Tuning a nanobody against an Rlu family pseudouridine synthase

The target was this sequence from a gammaproteobacterial Rlu family pseudouridine synthase (TIGR01621): MYKIVFDEDDFLVIAKSANVHFHSQDGSAGVMASLEQDLGIKLYSVHRLDSLTSGLLLFAKSSRVAAEFTELFTQHKIQKYYVALAKGKPKKKQGWVVGDMAKSRRSMYKLLRTTENPALTQFFSQSVAEGLRLYLLKPLSGKTHQLRVALASIGVPILGDKLYGGAESDRGYLHAFSLSFSFRGKDYRYLNYPSQGEEFTAADTIKQLQIWSEPEKLGWPKRK

The binder started as this nanobody: EVQLVESGGRLVRTGGSLRLSCAASGLTFSNSGISWFRQAPGKEREVVADIDFGDGKTWHADFVKGRFTISRDNAKNTVYLQMNSLKPEDTAVYYCARLDLNGGIAALHWGQGTQVTVSS

Computed backbone of the complex, before any changes:
């Protein structure tokens, strides 16, 4: 269900498994409830991952720390990077996806042409096999399904993401790869390689992930 | 939505005492809490004290420990910050903020703030 990456006095970082719900539903414990039971402590959720998404997830161990992290998220002082796989040729191989998001049908979201409070996603990509491309995603907002919608909007829905029309596969190929922030004057940086999914563990994909192991050092273009 | 109204901020002399109040509506017994933050001119907002509504545990920042005490009155839906032995460096706008856990992700709801000024 999860692996503990770092167990600090004030916060916890885990790697969530793919296809694990954040909240308990349908009689199955979610990752937060399982963590609280296994560790015997109360945890506070300060951000979330979709069920299909694997990788880095941060929890606070007190309401004070939850308030601090919530303020850091609001001020965009917590940097996250994701990786995804998708089949086919994108409308563009790198750049920005920008637009307001709205609910659609059946728990889906869609990207609008308006930009009143837009979802903002930057990305790079690299071919890793015939017909398969790896995407490094830098979200600058935190809208529901933002990254899944972003890749779908450029013609390359995430591999295994049935809801947005991705090709069938052994999982949905979205992973929370890197997480960094400063807390109480100390810098924290976490990296987690995906360990689930035949295509994430393929040799050429792993090689490309290693090239991107310091995503903050890449030449991310400014918008405009 | 949750509404938070701070009161009690005023001018006091060094060494004086002051009690701030945070009247809150929409409070529940679920995993929420109230924090006091402060923001001095030209500085970032910083947490001062916190009370967890689930277990009643309190926390105070080291720079106010022994001088400030957070408490609550459930009957009045009010959280207090008792500030003793005030120093000029305590001068700031004080805000209460409610941690909201509805929808599974923490969010902060802020009050308008109340000014505390400590003269030498």
């Amino acid at each position: 269900m999860y692996k503990i990456v770092f167990d600090e006095d004030d916060f916890l970082v885990i790697a969530k498994s793919a296809n694990v719900h954040f909240h308990s539903q349908d009689g199955s414990a979610g990752v937060m409830a399982s963590l609280e039971q296994d560790l015997g402590i109360k945890l506070y959720s300060v951000h979330r991952l979709d069920s299909l998404t694997s990788g880095l997830l941060l929890f606070a161990k007190s309401s004070r720390v939850a308030a601090e992290f919530t303020e850091l998220f609001t001020q965009h002082k917590i940097q996250k990077y994701y990786v995804a796989l998708a089949k086919g040729k994108p409308k563009k191989k790198q750049g920005w996806v920008v637009g307001d998001m709205a609910k659609s049908r059946r728990s889906m979201y869609k990207l609008l042409r308006t930009t009143e409070n837009p979802a903002l996603t930057q990305f790079f990509s690299q071919s890793v096999a015939e017909g398969l491309r790896l995407y490094l995603l830098k979200p600058l907002s935190g809208k529901t399904h933002q990254l899944r919608v972003a890749l779908a909007s450029i013609g390359v829905p995430i591999l295994g993401d049935k809801l947005y029309g991705g090709a069938e596969s052994d999982r949905g190929y979205l992973h929370a790869f890197s997480l960094s922030f400063s807390f109480r004057g100390k810098d924290y940086r976490y990296l987690n390689y995906p360990s689930q999914g035949e295509e994430f563990t393929a040799a050429d994909t792993i090689k490309q992930l290693q090239i991107w192991s310091e995503p903050e050092k890449l030449g991310w273009p400014k918008r405009k | 939505e949750v509404q938070l109204v701070e009161s009690g901020g005023r001018l006091v002399r060094t060494g004086g005492s002051l009690r701030l109040s945070c009247a809150a509506s929409g409070l529940t017994f679920s995993n929420s809490g109230i924090s006091w933050f402060r923001q001095a001119p030209g500085k970032e907002r910083e947490v001062v004290a916190d009370i967890d509504f689930g277990d009643g545990k309190t926390w105070h920042a080291d720079f106010v420990k022994g001088r400030f005490t957070i408490s609550r009155d459930n009957a009045k839906n009010t959280v207090y910050l008792q500030m003793n032995s005030l120093k000029p460096e305590d001068t700031a706008v004080y805000y209460c903020a409610r941690l909201d856990l509805n929808g599974g992700i923490a969010a902060l709801h802020w009050g308008q703030g109340t000014q505390v000024t400590v003269s030498s």

The site combined a target helix, from Ser63 to Glu71, with a neighbouring loop, from Lys42 to Arg48. The nanobody's CDR3 lay along the loop, making backbone hydrogen bonds to the target's Ser45, and rested leucine side chains on the helix. CDR2 met the start of the helix and the target's Tyr44, while the framework added packing and salt bridges. Residues are numbered sequentially along each chain, not by an antibody scheme. All structures and binding effects here are model predictions, and experiments might show otherwise.

1. W59K sent computed binding down from the parent sequence, meaning the best design so far. Trp59 in CDR2 had lain against the target's Arg64, and the lysine mutant could not be placed reliably. An indole offers arginine a broad, flat surface, whereas lysine brings a like charge, which probably made it a poor neighbour. Tryptophan stayed.

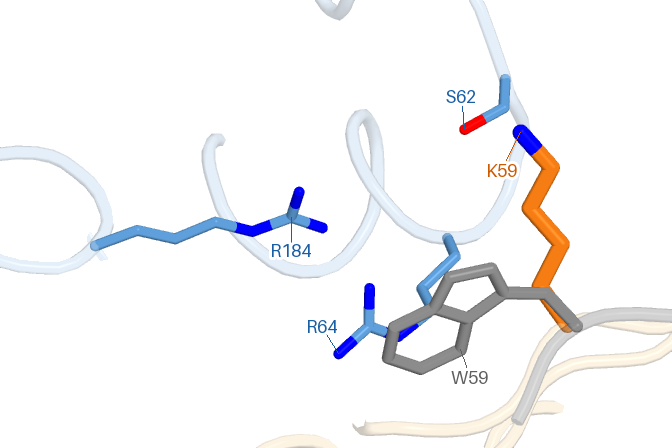
W59K is shown with the old side chain in gray, the new one in orange, and target residues Ser62, Arg64 and Arg184 in blue. The close-ups each come from a single predicted structure, whose polar contacts are dashed; only those that persist from model to model count as bonds in the text.

2. L108Y scored below the parent sequence and was dropped. Leu108 in CDR3 had rested on Ala67 and Thr70 of the target helix. No dependable arrangement emerged with tyrosine, whose longer, rigid side chain may have been too much for a spot that accommodated leucine.

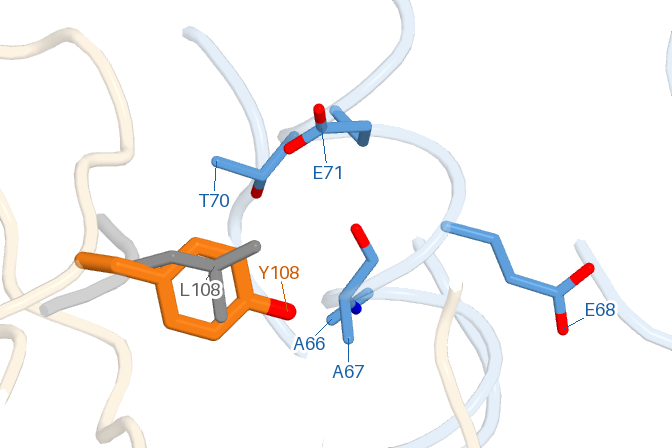
L108Y is shown beside target residues Ala66, Ala67, Glu68, Thr70 and Glu71.

3. With D50R, computed binding went down. Asp50 in CDR2 had hydrogen-bonded to the target's Ser63 and sat against Ser63 and Arg64. The mutant's placement was uncertain, but a short, negative side chain generally suits the start of a helix, and a long, positive one would plausibly be repelled by the target's arginine. The parent sequence kept its aspartate.

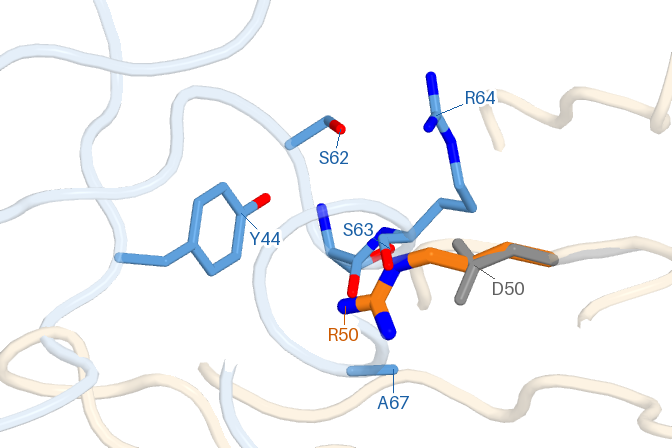
D50R is overlaid on the parent's pose, with target residues Tyr44, Ser62, Ser63, Arg64 and Ala67.

4. G54I scored above the parent sequence. Gly54 in CDR2 had made no lasting contact, while isoleucine reached the target's Tyr44, probably helping by covering part of the aromatic ring with a nonpolar side chain. Elsewhere, the binder's Ile105 picked up contact with the target's Phe22. This mutant became the parent sequence.

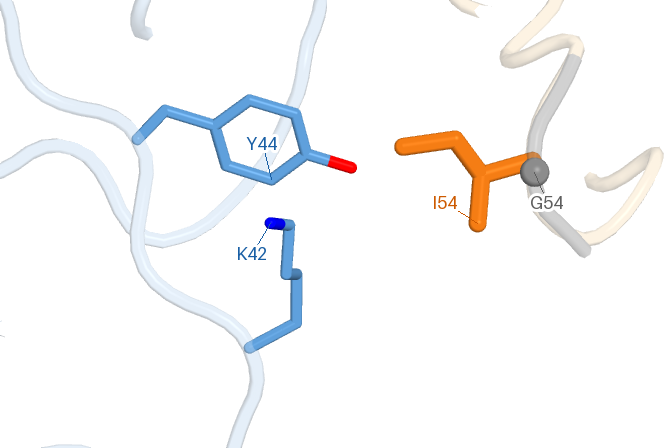
G54I is shown with target residues Lys42 and Tyr44.

5. D52I lowered computed binding and was not kept. Asp52 in CDR2 had formed a hydrogen bond with the target's Tyr44 and leaned on Ser63. Isoleucine's side chain cannot make that bond, a likely reason for the decline, although the mutant gave no trustworthy structure to check.

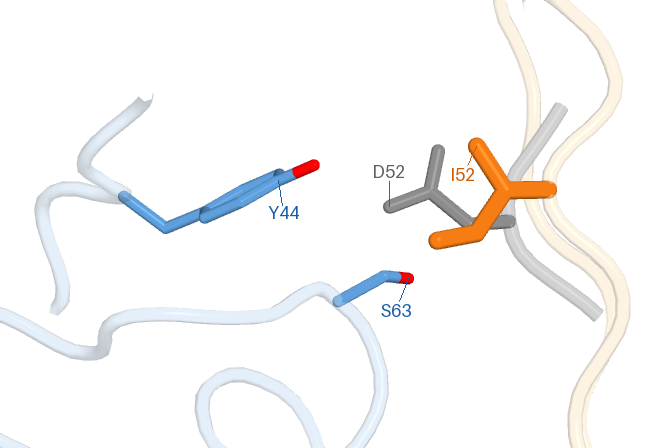
D52I is shown with target residues Tyr44 and Ser63.

6. The double mutant D50H and L99H scored far below the parent sequence. The binder's Asp50 had engaged the target's Ser63 and Arg64, and Leu99 in CDR3 had nestled against Ser63 and Ala66. With polar rings at both positions, the model settled on no clear complex. Either could have disturbed the fit against the helix, so the loss could not be assigned to one. Both were discarded.

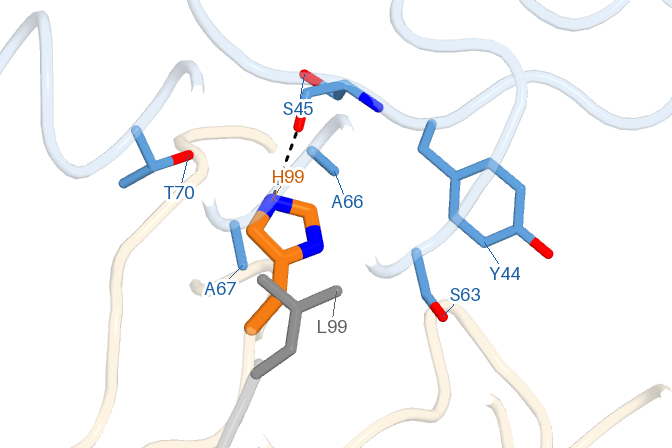
L99H is shown among target residues Tyr44, Ser45, Ser63, Ala66, Ala67 and Thr70.

7. Computed binding went down with D52G. Glycine removed the side chain that had bonded to the target's Tyr44 and touched Ser63, and the binding geometry became uncertain. Since both a hydrophobic replacement and the loss of the side chain fared worse, aspartate's polar group was probably what mattered. Asp52 remained in the binder.

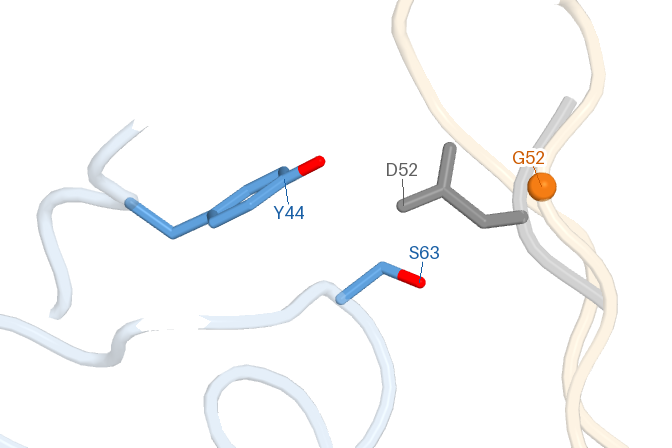
D52G is shown beside target residues Tyr44 and Ser63.

8. Together, I105V and L108Y sent computed binding sharply down, and neither was retained. In CDR3, Ile105 had contacted the target's Phe22, Val46, His47 and Arg48, while Leu108 had covered Ala67, Thr70 and Glu71. The mutant had no reliable pose. L108Y had already hurt alone, and the shorter valine may have added to the cost, though the earlier test used a different parent.

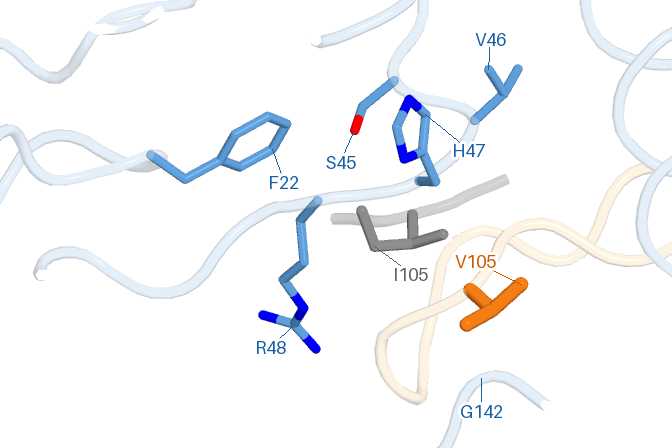
I105V is overlaid on the parent's pose, near target residues including Phe22, Val46, His47 and Arg48.

9. L99F paired with G103D scored far below the parent sequence, which stayed in place. The binder's Leu99 had fitted against the target's Ser63 and Ala66, whereas Gly103, also in CDR3, had no consistent partner. The new complex could not be modelled with confidence. The ring might have crowded the helix, or losing glycine might have restricted CDR3, and this mutant could not separate the two.

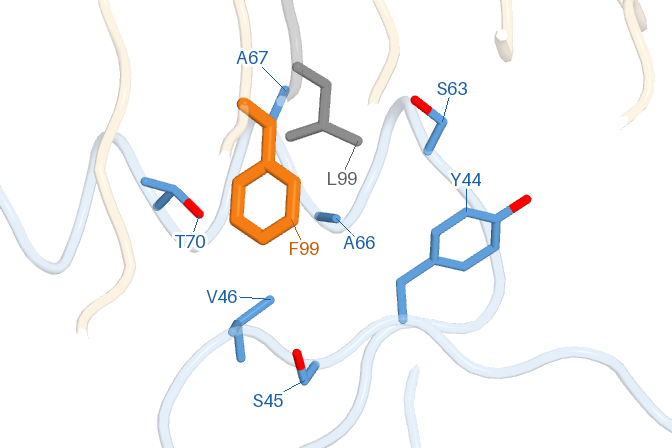
L99F, from the double mutant, is shown with target residues including Tyr44, Ser63, Ala66 and Thr70.

10. I105L left computed binding essentially level. Leucine kept the contacts with the target's Val46 and His47 but lost Phe22 and Arg48, while the binder's Gly103 gained a backbone hydrogen bond to the target's His23. These changes may have offset each other. The parent sequence kept isoleucine.

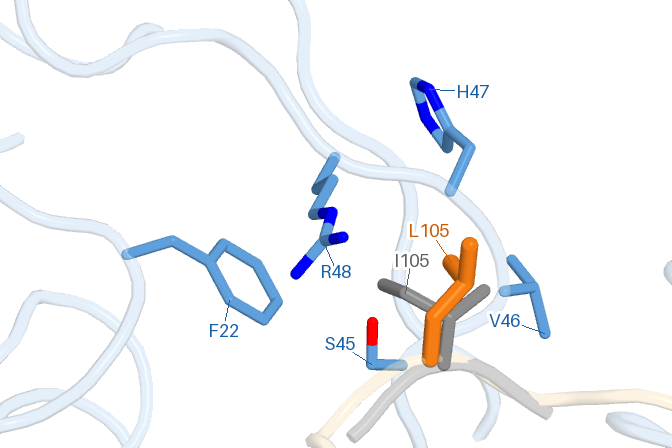
I105L is shown with target residues Phe22, Ser45, Val46, His47 and Arg48.

11. L99F on its own drove computed binding steeply down and was set aside. Leucine's packing against the target's Ser63 and Ala66 gave way to an unresolved pose, so phenylalanine could cause a large loss without G103D. The space beside the helix was probably too tight for a ring, which would also fit the mutant containing L99H.

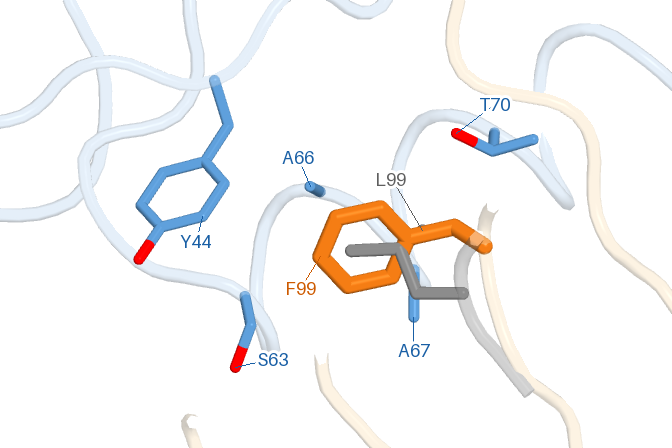
L99F is shown with target residues Tyr44, Ser63, Ala66, Ala67 and Thr70.

12. S32L scored far above the parent sequence. Ser32 in CDR1 had no stable contact, but leucine packed against the target's Tyr44, suggesting again that nonpolar cover suited this ring. The binder's Leu99 also gained contact with the target's Ala67. In exchange, its Leu101 lost touch with Tyr44, and its Gly104 lost a backbone hydrogen bond to the target's Ser45. S32L was carried forward with G54I.

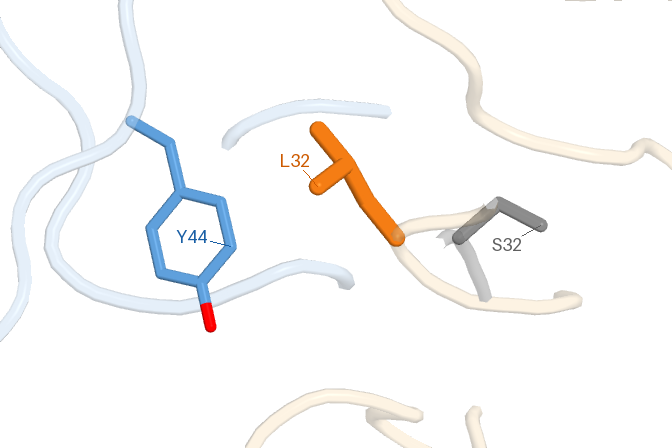
S32L is shown beside the target's Tyr44.

13. With F29S and D55N, computed binding went up, and both joined the parent sequence. Position 29 in CDR1 made no steady contact before or after, and position 55 in CDR2 went from none to just grazing the target's Tyr44 and Ser62. Those contacts explained little, and neither mutation was tested alone. The benefit may have been indirect: the binder's Asp52 and Ile54 gained packing on the target's Tyr44 and Lys42, respectively, and its Gly104 regained the bond to Ser45.

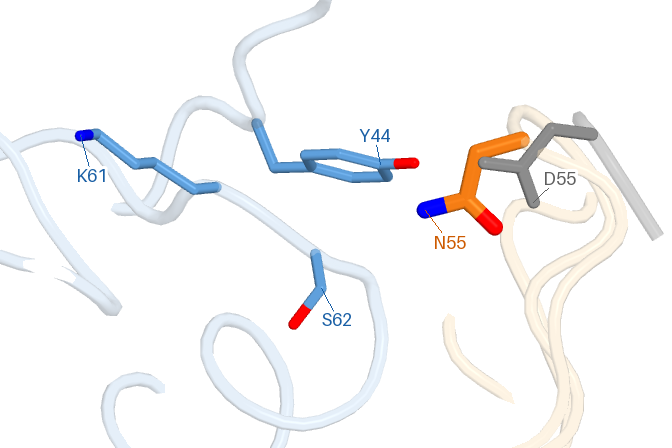
D55N is shown with target residues Tyr44, Lys61 and Ser62.

14. A106N scored far below the parent sequence and was rejected. Ala106 in CDR3 had paired backbone to backbone with the target's Ser45. Asparagine still bonded to that residue's backbone, but the main-chain pairing was gone. The binder also lost Gly104's bond to Ser45, along with the packing of its Leu99 and Ile105 on the target's Ser63 and Phe22, respectively. The larger side chain probably pushed CDR3 out of position.

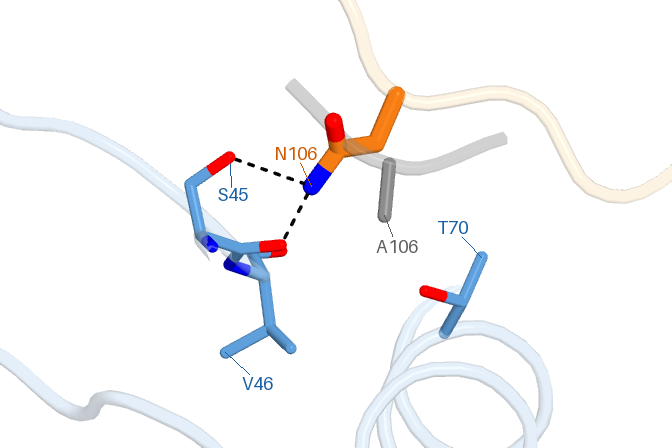
A106N is shown with target residues Ser45, Val46 and Thr70.

The best design was mutant 13, which carried F29S, S32L, G54I and D55N. It scored far above the start, and its interface was predicted with confidence.

Its sequence was: EVQLVESGGRLVRTGGSLRLSCAASGLTSSNLGISWFRQAPGKEREVVADIDFINGKTWHADFVKGRFTISRDNAKNTVYLQMNSLKPEDTAVYYCARLDLNGGIAALHWGQGTQVTVSS

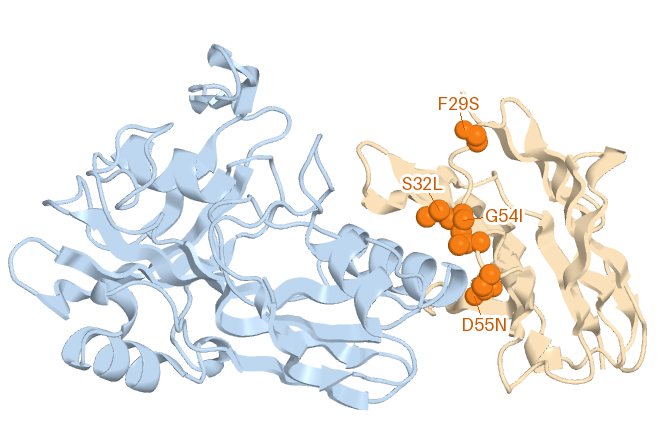
The final complex is shown with the target in pale blue, the binder in pale orange, and side chains that differ from the start as orange spheres.

Around the target's Tyr44, the predictions favored nonpolar side chains at binder positions 32 and 54, alongside a hydrogen-bonding Asp52. Leu32 brought the largest step up, although its contact with Tyr44 was not a steady feature of the final model. At the start of the target helix, they favored the binder's Asp50 against Ser63 and Arg64, and its Trp59 against Arg64 and Arg184. Positive replacements at either binder position scored lower.

Along the helix, the predictions favored leucine at binder positions 99 and 108, where rings were best avoided. Against the target loop, they favored isoleucine or leucine at 105 and a small alanine at 106, leaving the CDR3 backbone free to pair with Ser45. The framework's Glu44 and Arg45 formed salt bridges to the target's Lys77 and Glu71, though neither was varied. Overall, the predictions favored a binder that added nonpolar cover around Tyr44 while preserving the aspartates at 50 and 52 and keeping extra bulk off the contact face of CDR3.